Shaping a Minibinder for the Oneupvirus Head-to-Tail Stopper

The surface that this binder covered on the Oneupvirus head-to-tail stopper was a patch of strands bordered by loops, mixing nonpolar side chains with polar groups. The binder was a small protein of 69 residues.

Target sequence: MGLAVRIDEVRVAAVIDHYTIAINRGELHGINAGMIYGTSPRQPEPVYDPEDGELIGYVRMSDEYKVEVTRVHNRWAECVLSPSCASLPDLTRVKFGDYLYLLPVA

Starting binder: SRPIRELDRRARETGRHDEVAVAYFRWAKARGDRRLMREIIRFIERKIREDPENREQWREALRMVRRMQ

Predicted structure:
Amino acid sequence: MGLAVRIDEVRVAAVIDHYTIAINRGELHGINAGMIYGTSPRQPEPVYDPEDGELIGYVRMSDEYKVEVTRVHNRWAECVLSPSCASLPDLTRVKFGDYLYLLPVA
Amino acid sequence: SRPIRELDRRARETGRHDEVAVAYFRWAKARGDRRLMREIIRFIERKIREDPENREQWREALRMVRRMQ
């Protein structure tokens, strides 16, 4: 089961304040400060025509927000809202259990 | 620096100069990046002098980041 713990997908464990959250992975899982997570899965999703169910393309959704890991604990980590997001949201709509996806190192 | 160039670009793209500047400063502070915090303050001070169209937003940004230091 240790091989099944992946960090390319994590979940929000707490909303600490308007700009800070906790995620459910930490040092034991391979989290490091500076890692960035966004709201959209990295792989593009298929798009189907609602009239006939046929595949009509693929879309990669923009991240609604991104966070950067700033403090890493054994089993969890603290993250801050990243300013590189296209919109300027705060984290007031973030919920316990929301999914976040690891972005590539730039 | 690269973060300052990104800050400038996003501020221009969105028109929300104060919000963008504060977001970069908050991020820099959360990272413990004191050098970048100073760079952002100096950038805002320069914009107050050099960007009259958006001067009030830059002044608001400066007030906000000073409180966060």
């Amino acid at each position: 089961m240790g091989l099944a713990v992946r960090i390319d997908e994590v979940r929000v464990a707490a909303v600490i304040d308007h700009y800070t959250i906790a995620i459910n992975r930490g040092e034991l899982h391979g989290i490091n400060a500076g890692m960035i997570y966004g709201t959209s899965p990295r792989q593009p999703e298929p798009v189907y025509d609602p009239e006939d169910g046929e595949l009509i393309g693929y879309v990669r959704m923009s991240d609604e927000y991104k966070v950067e890991v700033t403090r890493v604990h054994n089993r969890w980590a603290e993250c801050v809202l990243s300013p590189s997001c296209a919109s300027l949201p705060d984290l007031t709509r973030v919920k316990f259990g929301d999914y976040l996806y690891l972005l590539p190192v730039a | 620096s690269r973060p300052i160039r990104e800050l400038d670009r996003r501020a221009r793209e969105t028109g929300r100069h104060d919000e963008v500047a504060v977001a970069y400063f908050r991020w820099a502070k959360a990272r413990g990046d004191r050098r970048l915090m100073r760079e952002i303050i100096r950038f805002i001070e320069r914009k107050i002098r050099e960007d009259p169209e958006n001067r009030e937003q830059w002044r608001e940004a400066l007030r906000m980041v000073r409180r966060m230091q």

All structures and binding changes described here were predicted by computation, and none was observed experimentally.

The target's strands presented E68, T70, V80 and L81, while its loops supplied Y19 and a stretch from P83 to D90. The starting binder met this surface mainly with its second helix. Each mutant carried one swap and was compared with the incumbent, the best design up to that point.

With A to E at position 23, in the second helix, the binder was predicted to bind far less avidly. The alanine had only grazed the target's P83, and the mutant had no reliable bound structure. A negative charge was probably ill suited to the proline ring and nearby backbone carbonyls.

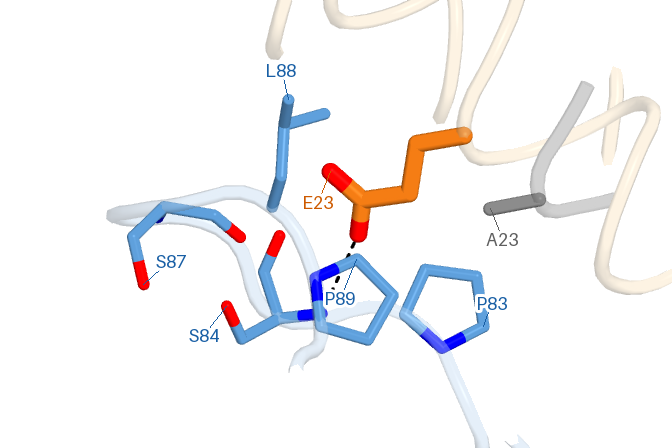
A to E at position 23 near the target's P83 and L88, with the old side chain gray, the new one orange and target residues blue. The close-ups each come from a single predicted structure, whose polar contacts are dashed; the discussion ignores those that don't recur across predictions.

For the binder carrying R to Y at position 31, in the same helix, predicted association was strongly disfavored. The arginine had formed a salt bridge with the target's E68, which a neutral tyrosine could not reproduce. That loss may explain why no convincing complex emerged.

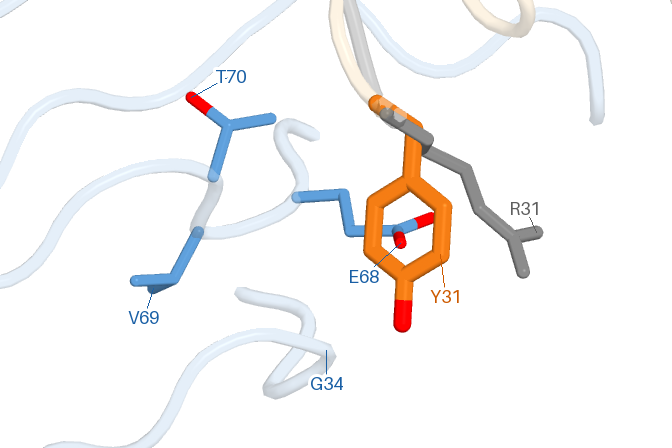
R to Y at position 31, laid onto the earlier design's pose, near the target's E68 and T70.

The complex bearing A to H at position 30, also in the second helix, was likely looser than the incumbent's. Histidine rested against the target's V80 as alanine had, and the binder's R16 gained a hydrogen bond to the backbone of the target's S87. A larger, polar ring may nevertheless have fitted less comfortably against the valine.

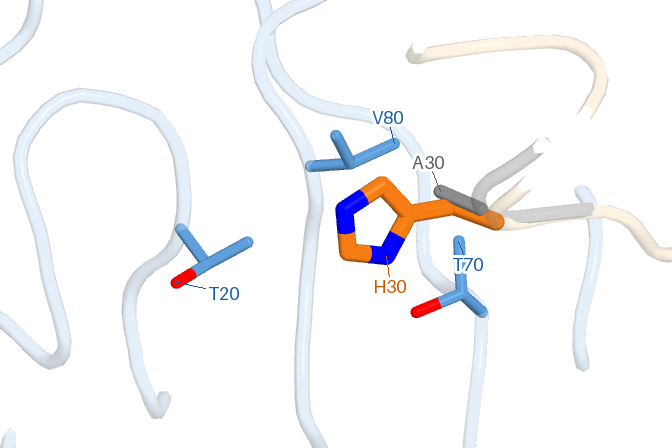
A to H at position 30, with the target's T20, T70 and V80.

Swapping E to L at position 19 of the second helix gave a mutant probably indistinguishable from the incumbent in binding. The glutamate had brushed the target's L88, and the leucine found no lasting partner. A nonpolar side chain apparently offered little at this fringe, and the swap was not kept.

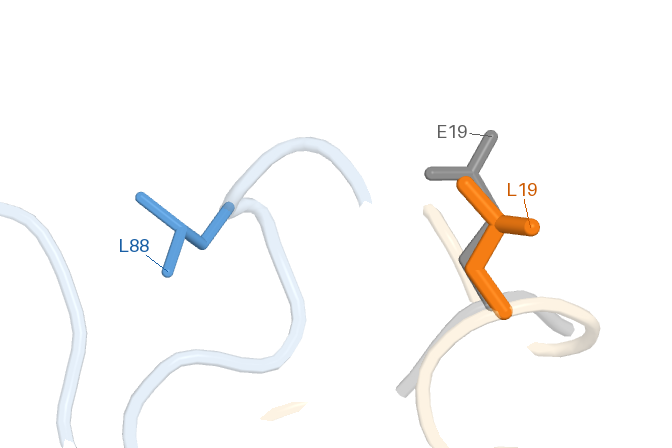
E to L at position 19, beside the target's L88.

If tested, A to Q at position 30 would be expected to come out far behind the incumbent. Alanine's methyl group had lain against the target's V80, whereas the glutamine mutant could not be placed with confidence. Its longer, polar side chain probably suited that close nonpolar contact poorly.

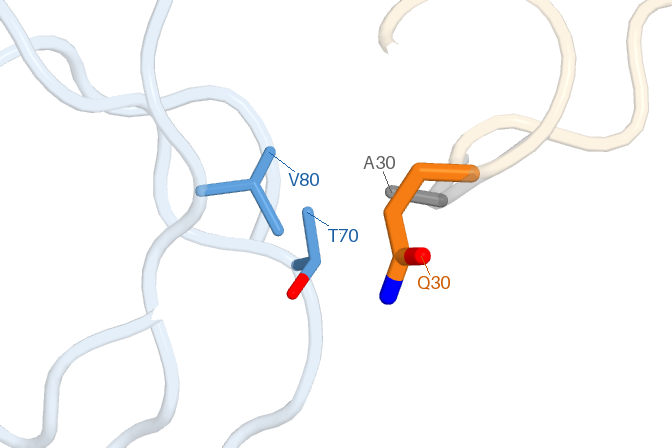
A to Q at position 30, near the target's T70 and V80.

With A to D at position 30, the modelled binder held the target much less avidly. Alanine's contact with the target's V80 gave way to an uncertain arrangement of the two proteins. Although aspartate is short, pressing it against valine would be likely to strip water from its charge without compensation.

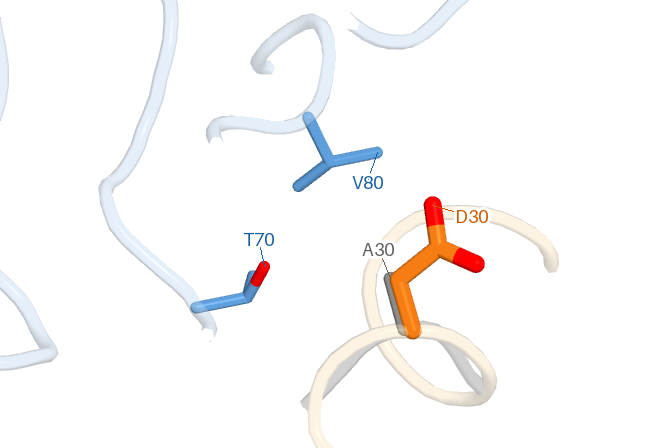
A to D at position 30, overlaid on the earlier design's pose, with the target's T70 and V80.

For the mutant with R to E at position 31, computed association was heavily disfavored relative to the incumbent. No dependable complex was found. The swap put a negative charge where arginine had paired with the target's E68. Since neutral tyrosine had also fared badly, losing the salt bridge may have been enough, even without repulsion.

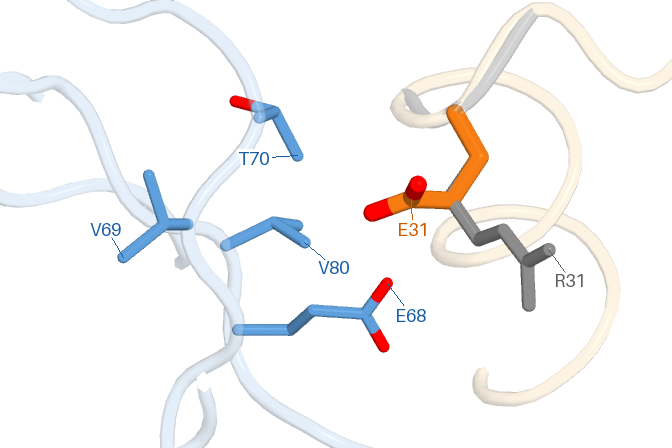
R to E at position 31, set onto the earlier design's pose, near the target's E68 and T70.

The complex bearing Y to K at position 24, in the second helix, was predicted to be far looser. The tyrosine had leaned on the target's P83, and the lysine mutant had no well-defined placement. Aromatic rings stack favorably on proline, and a flexible, charged chain was presumably a poor substitute.

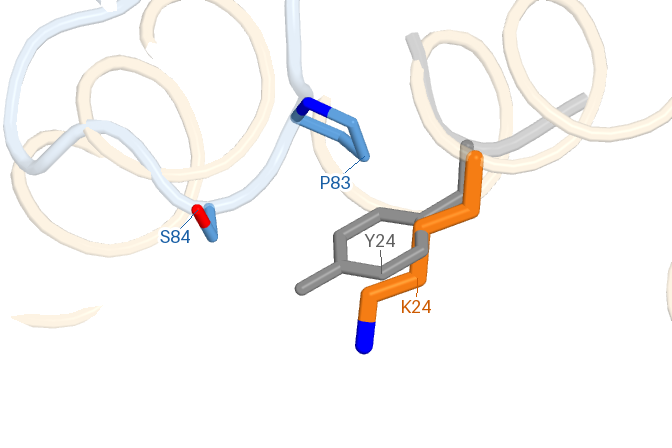
Y to K at position 24, superimposed on the earlier design's pose, beside the target's P83 and S84.

Changing Y to E at position 24 gave a predicted grip much weaker than the incumbent's. Again the ring that had met the target's P83 was gone, and no trustworthy complex formed. Similar results with opposite charges pointed to the missing ring more than to the sign of the charge.

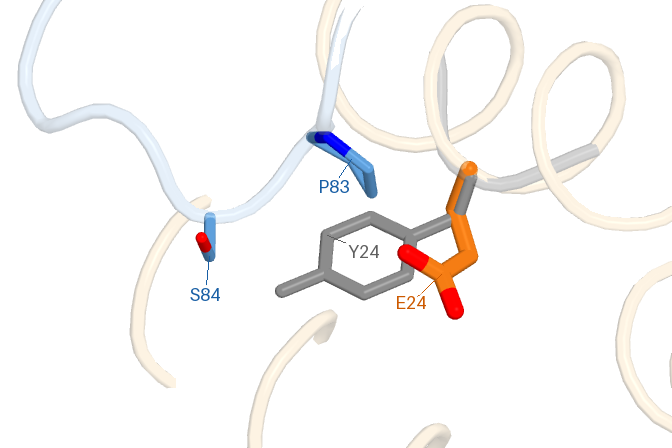
Y to E at position 24, laid onto the earlier design's pose, with the target's P83 and S84.

In a binding test, A to F at position 30 would be expected to trail the incumbent by a wide margin. Phenylalanine is nonpolar, like the target's V80 that alanine had touched, yet the mutant lacked a credible bound structure. Limited room seemed the simplest common explanation at this position, although size alone did not explain why histidine had cost less than aspartate.

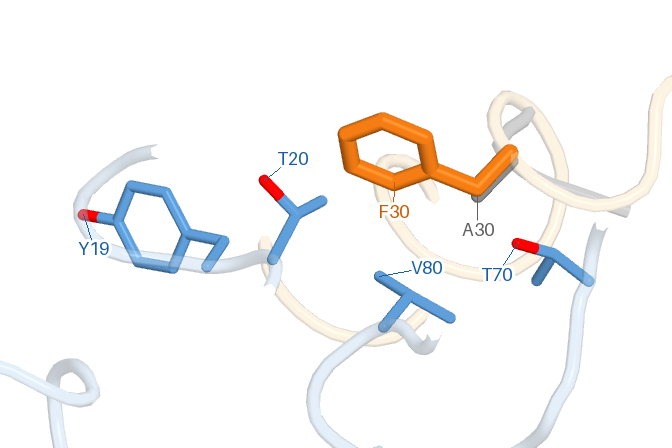
A to F at position 30, among the target's Y19, T20, T70 and V80.

With Y to I at position 24, the binder was computed to bind far less avidly. Isoleucine offered a nonpolar replacement for the tyrosine on the target's P83, but the mutant's placement was unreliable. Hydrophobicity alone seemed insufficient, and the proline probably needed the reach and flat face of the ring.

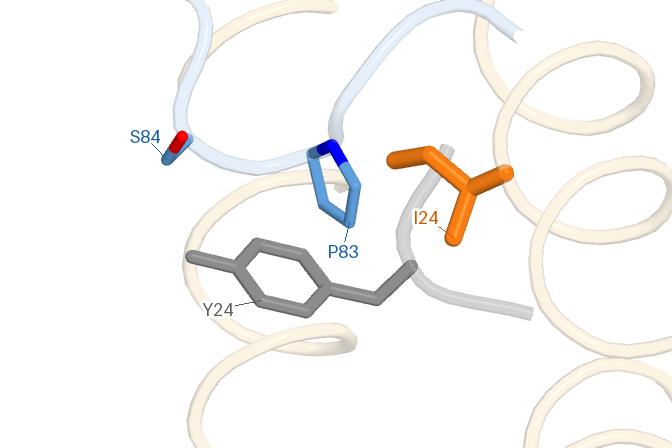
Y to I at position 24, next to the target's P83 and S84.

For the binder carrying R to K at position 16, in the loop between the first two helices, predicted association was favored over the incumbent. The arginine had only skimmed the target's L88, and the lysine made no persistent contact, so the contacts did not explain the gain. This mutant became the incumbent.

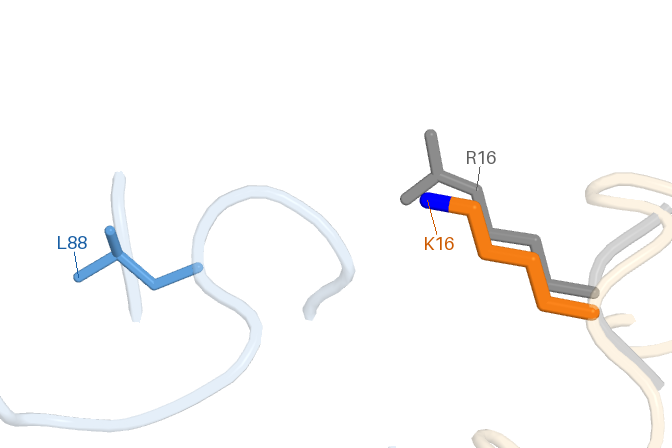
R to K at position 16, near the target's L88.

The complex bearing A to Q at position 30, now alongside K16 in the binder, was likely much looser than the incumbent's. Once more, replacing the alanine against the target's V80 left no convincing structure. The altered loop evidently had not made room for glutamine.

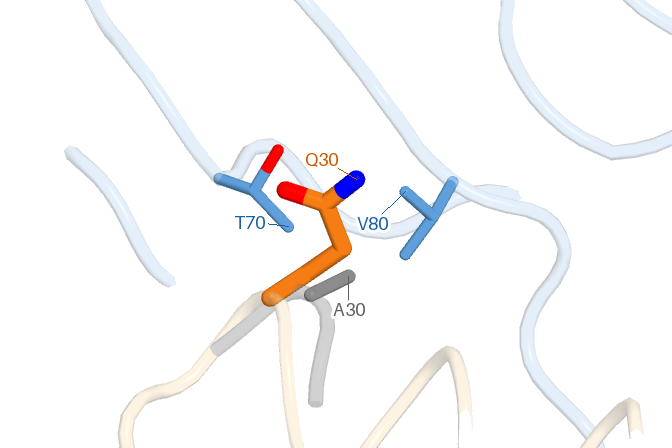
A to Q at position 30 in the binder carrying K16, with the target's T70 and V80.

Swapping A to R at position 23 gave a mutant predicted to bind more tightly than the incumbent. Alanine had rested on the target's P83. Arginine reached farther along that loop, lying against L88 and hydrogen bonding to the backbone of L88 and P89, while the binder's K16 and V20 also settled against L88. Arginine's long stem and hydrogen-bond donors seemed well matched to a loop offering both nonpolar surface and carbonyl oxygens, which glutamate could not have satisfied. The swap was carried forward with K16.

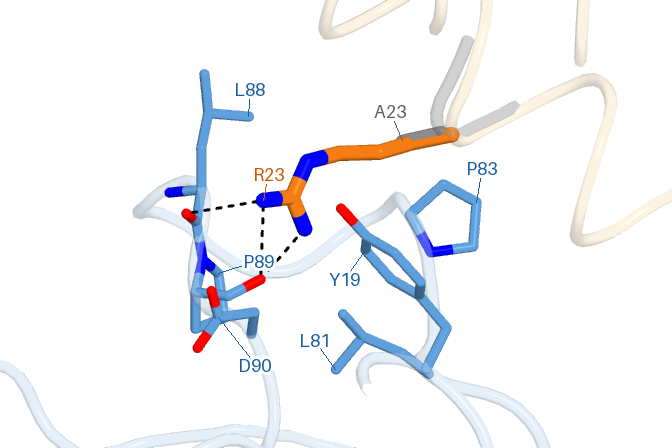
A to R at position 23, with the target's L81, P83, L88, P89 and D90.

If tested, R to M at position 26, in the second helix, would be expected to fall behind the incumbent. Both side chains lay against the target's Y19. The mutant even added contacts, from the binder's V22 to that tyrosine and from its R23 to the target's L81. The contacts therefore did not account for the decline, though arginine's flat, charged tip may have suited the aromatic ring better.

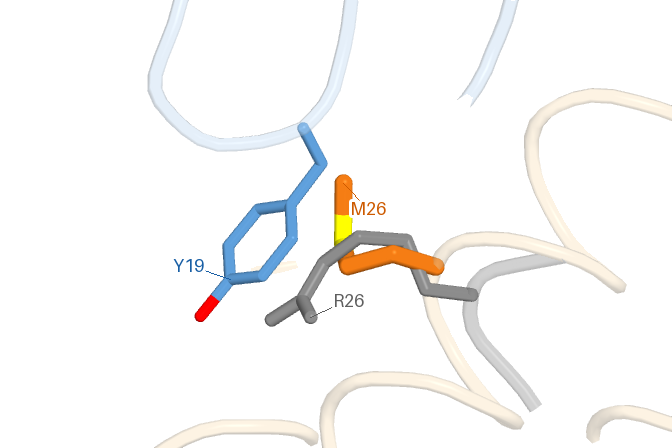
R to M at position 26, beside the target's Y19.

With R to Y at position 23, predicted binding was far less avid. Arginine had touched the target's L88 and bonded to the backbone of L88 and P89, whereas the tyrosine mutant had no secure placement. A rigid ring with a single hydroxyl probably could not follow the loop in the same way.

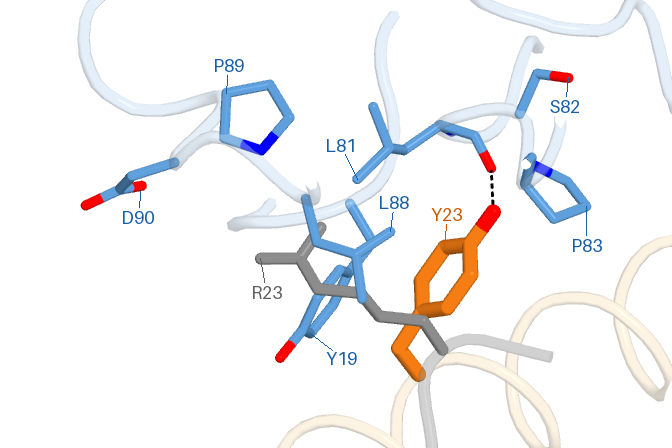
R to Y at position 23, near the target's P83, L88, P89 and D90.

For the mutant with W to L at position 27, in the second helix, modelled association was disfavored relative to the incumbent. Tryptophan had touched the target's E68 and P83 and donated a hydrogen bond to E68. Leucine still met both and added V80, while the binder's A30 reached the target's T70. The hydrogen bond was lost, however, and the extra packing apparently could not replace it or the broad indole ring.

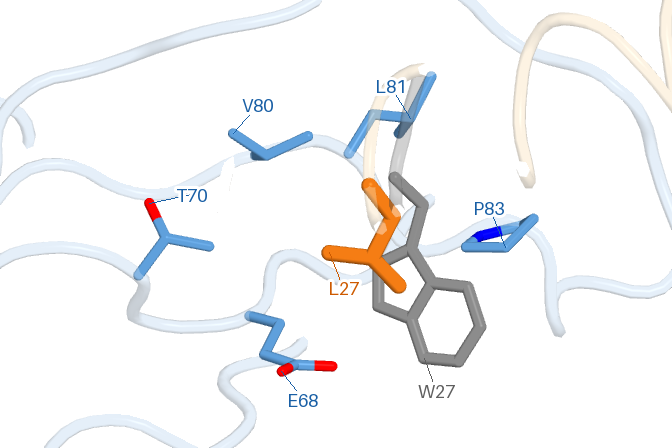
W to L at position 27, with the target's E68, T70, V80 and P83.

The complex bearing R to L at position 10, in the first helix, was likely tighter than the incumbent's. Arginine had lain against the target's S84 and hydrogen bonded to the backbone of S84 and C85. Leucine gave up those bonds but kept the S84 contact and added A86. Exposed hydrogen bonds compete with water, so a compact nonpolar cover may have been worth more here. This swap joined K16 and R23 in the incumbent.

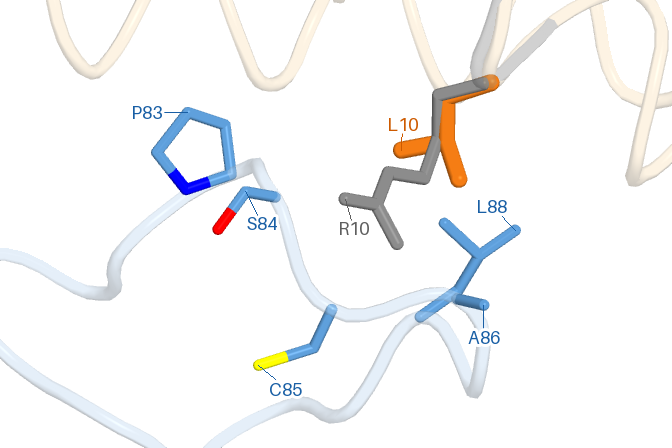
R to L at position 10, along the target's S84, C85 and A86.

Changing R to V at position 23 left the binder with a far looser predicted hold than the incumbent's. Valine touched the target's L81 and P83 but lost arginine's contact with L88 and its backbone bonds to L88 and P89. The binder's L10 also left the target's S84, and its T14 and K16 left L88. On the other side, the binder's V22 met the target's Y19, and its R26 gained a salt bridge to D17 and a hydrogen bond to T20. These gains did not compensate, suggesting that R23 had anchored the binder along the loop.

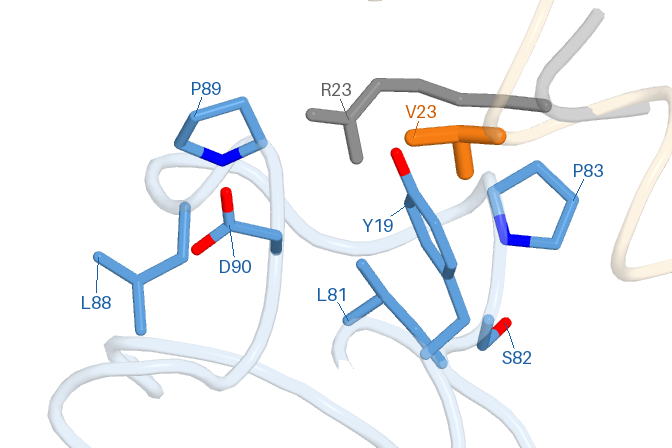
R to V at position 23, with the target's L81, P83, L88 and P89.

The best design thus carried three swaps: R to L at position 10, R to K at position 16 and A to R at position 23. It was predicted to bind far better than the starting design, with a confidently modelled interface.

Final binder: SRPIRELDRLARETGKHDEVAVRYFRWAKARGDRRLMREIIRFIERKIREDPENREQWREALRMVRRMQ

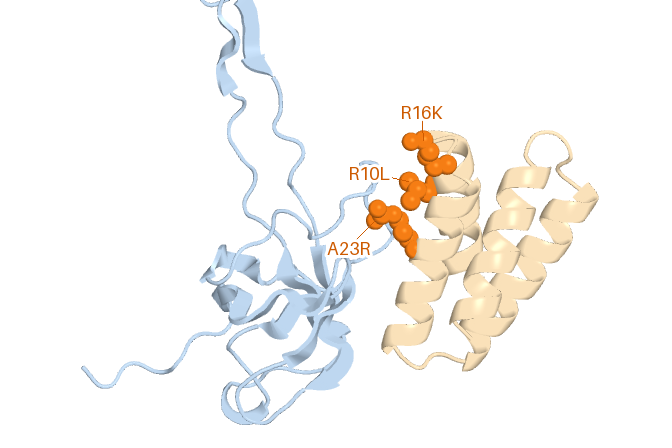
The whole final complex, with the target pale blue, the binder pale orange and the side chains that differ from the start as orange spheres.

The predictions favored a binder whose second helix joined the target's strands to its P83 to P89 loop. On the strand side, they favored arginine at position 31 to pair with the target's E68, tryptophan at 27 to bond to E68 and cover P83, and a small alanine at 30 against V80. Arginine at 26 was preferred to methionine beside the target's Y19.

Along the loop, they favored tyrosine at binder position 24 on the target's P83, arginine at 23 to reach the backbone of L88 and P89, and leucine at 10 over S84 and A86. The binder's T14, K16, E19 and V20 surrounded the target's L88, with lysine preferred to arginine at 16 and no advantage for leucine at 19. The changes the predictions argued against most were enlarging position 30, giving up the positive charge at 31 or the ring at 24, and placing an acidic, aromatic or short branched side chain at 23.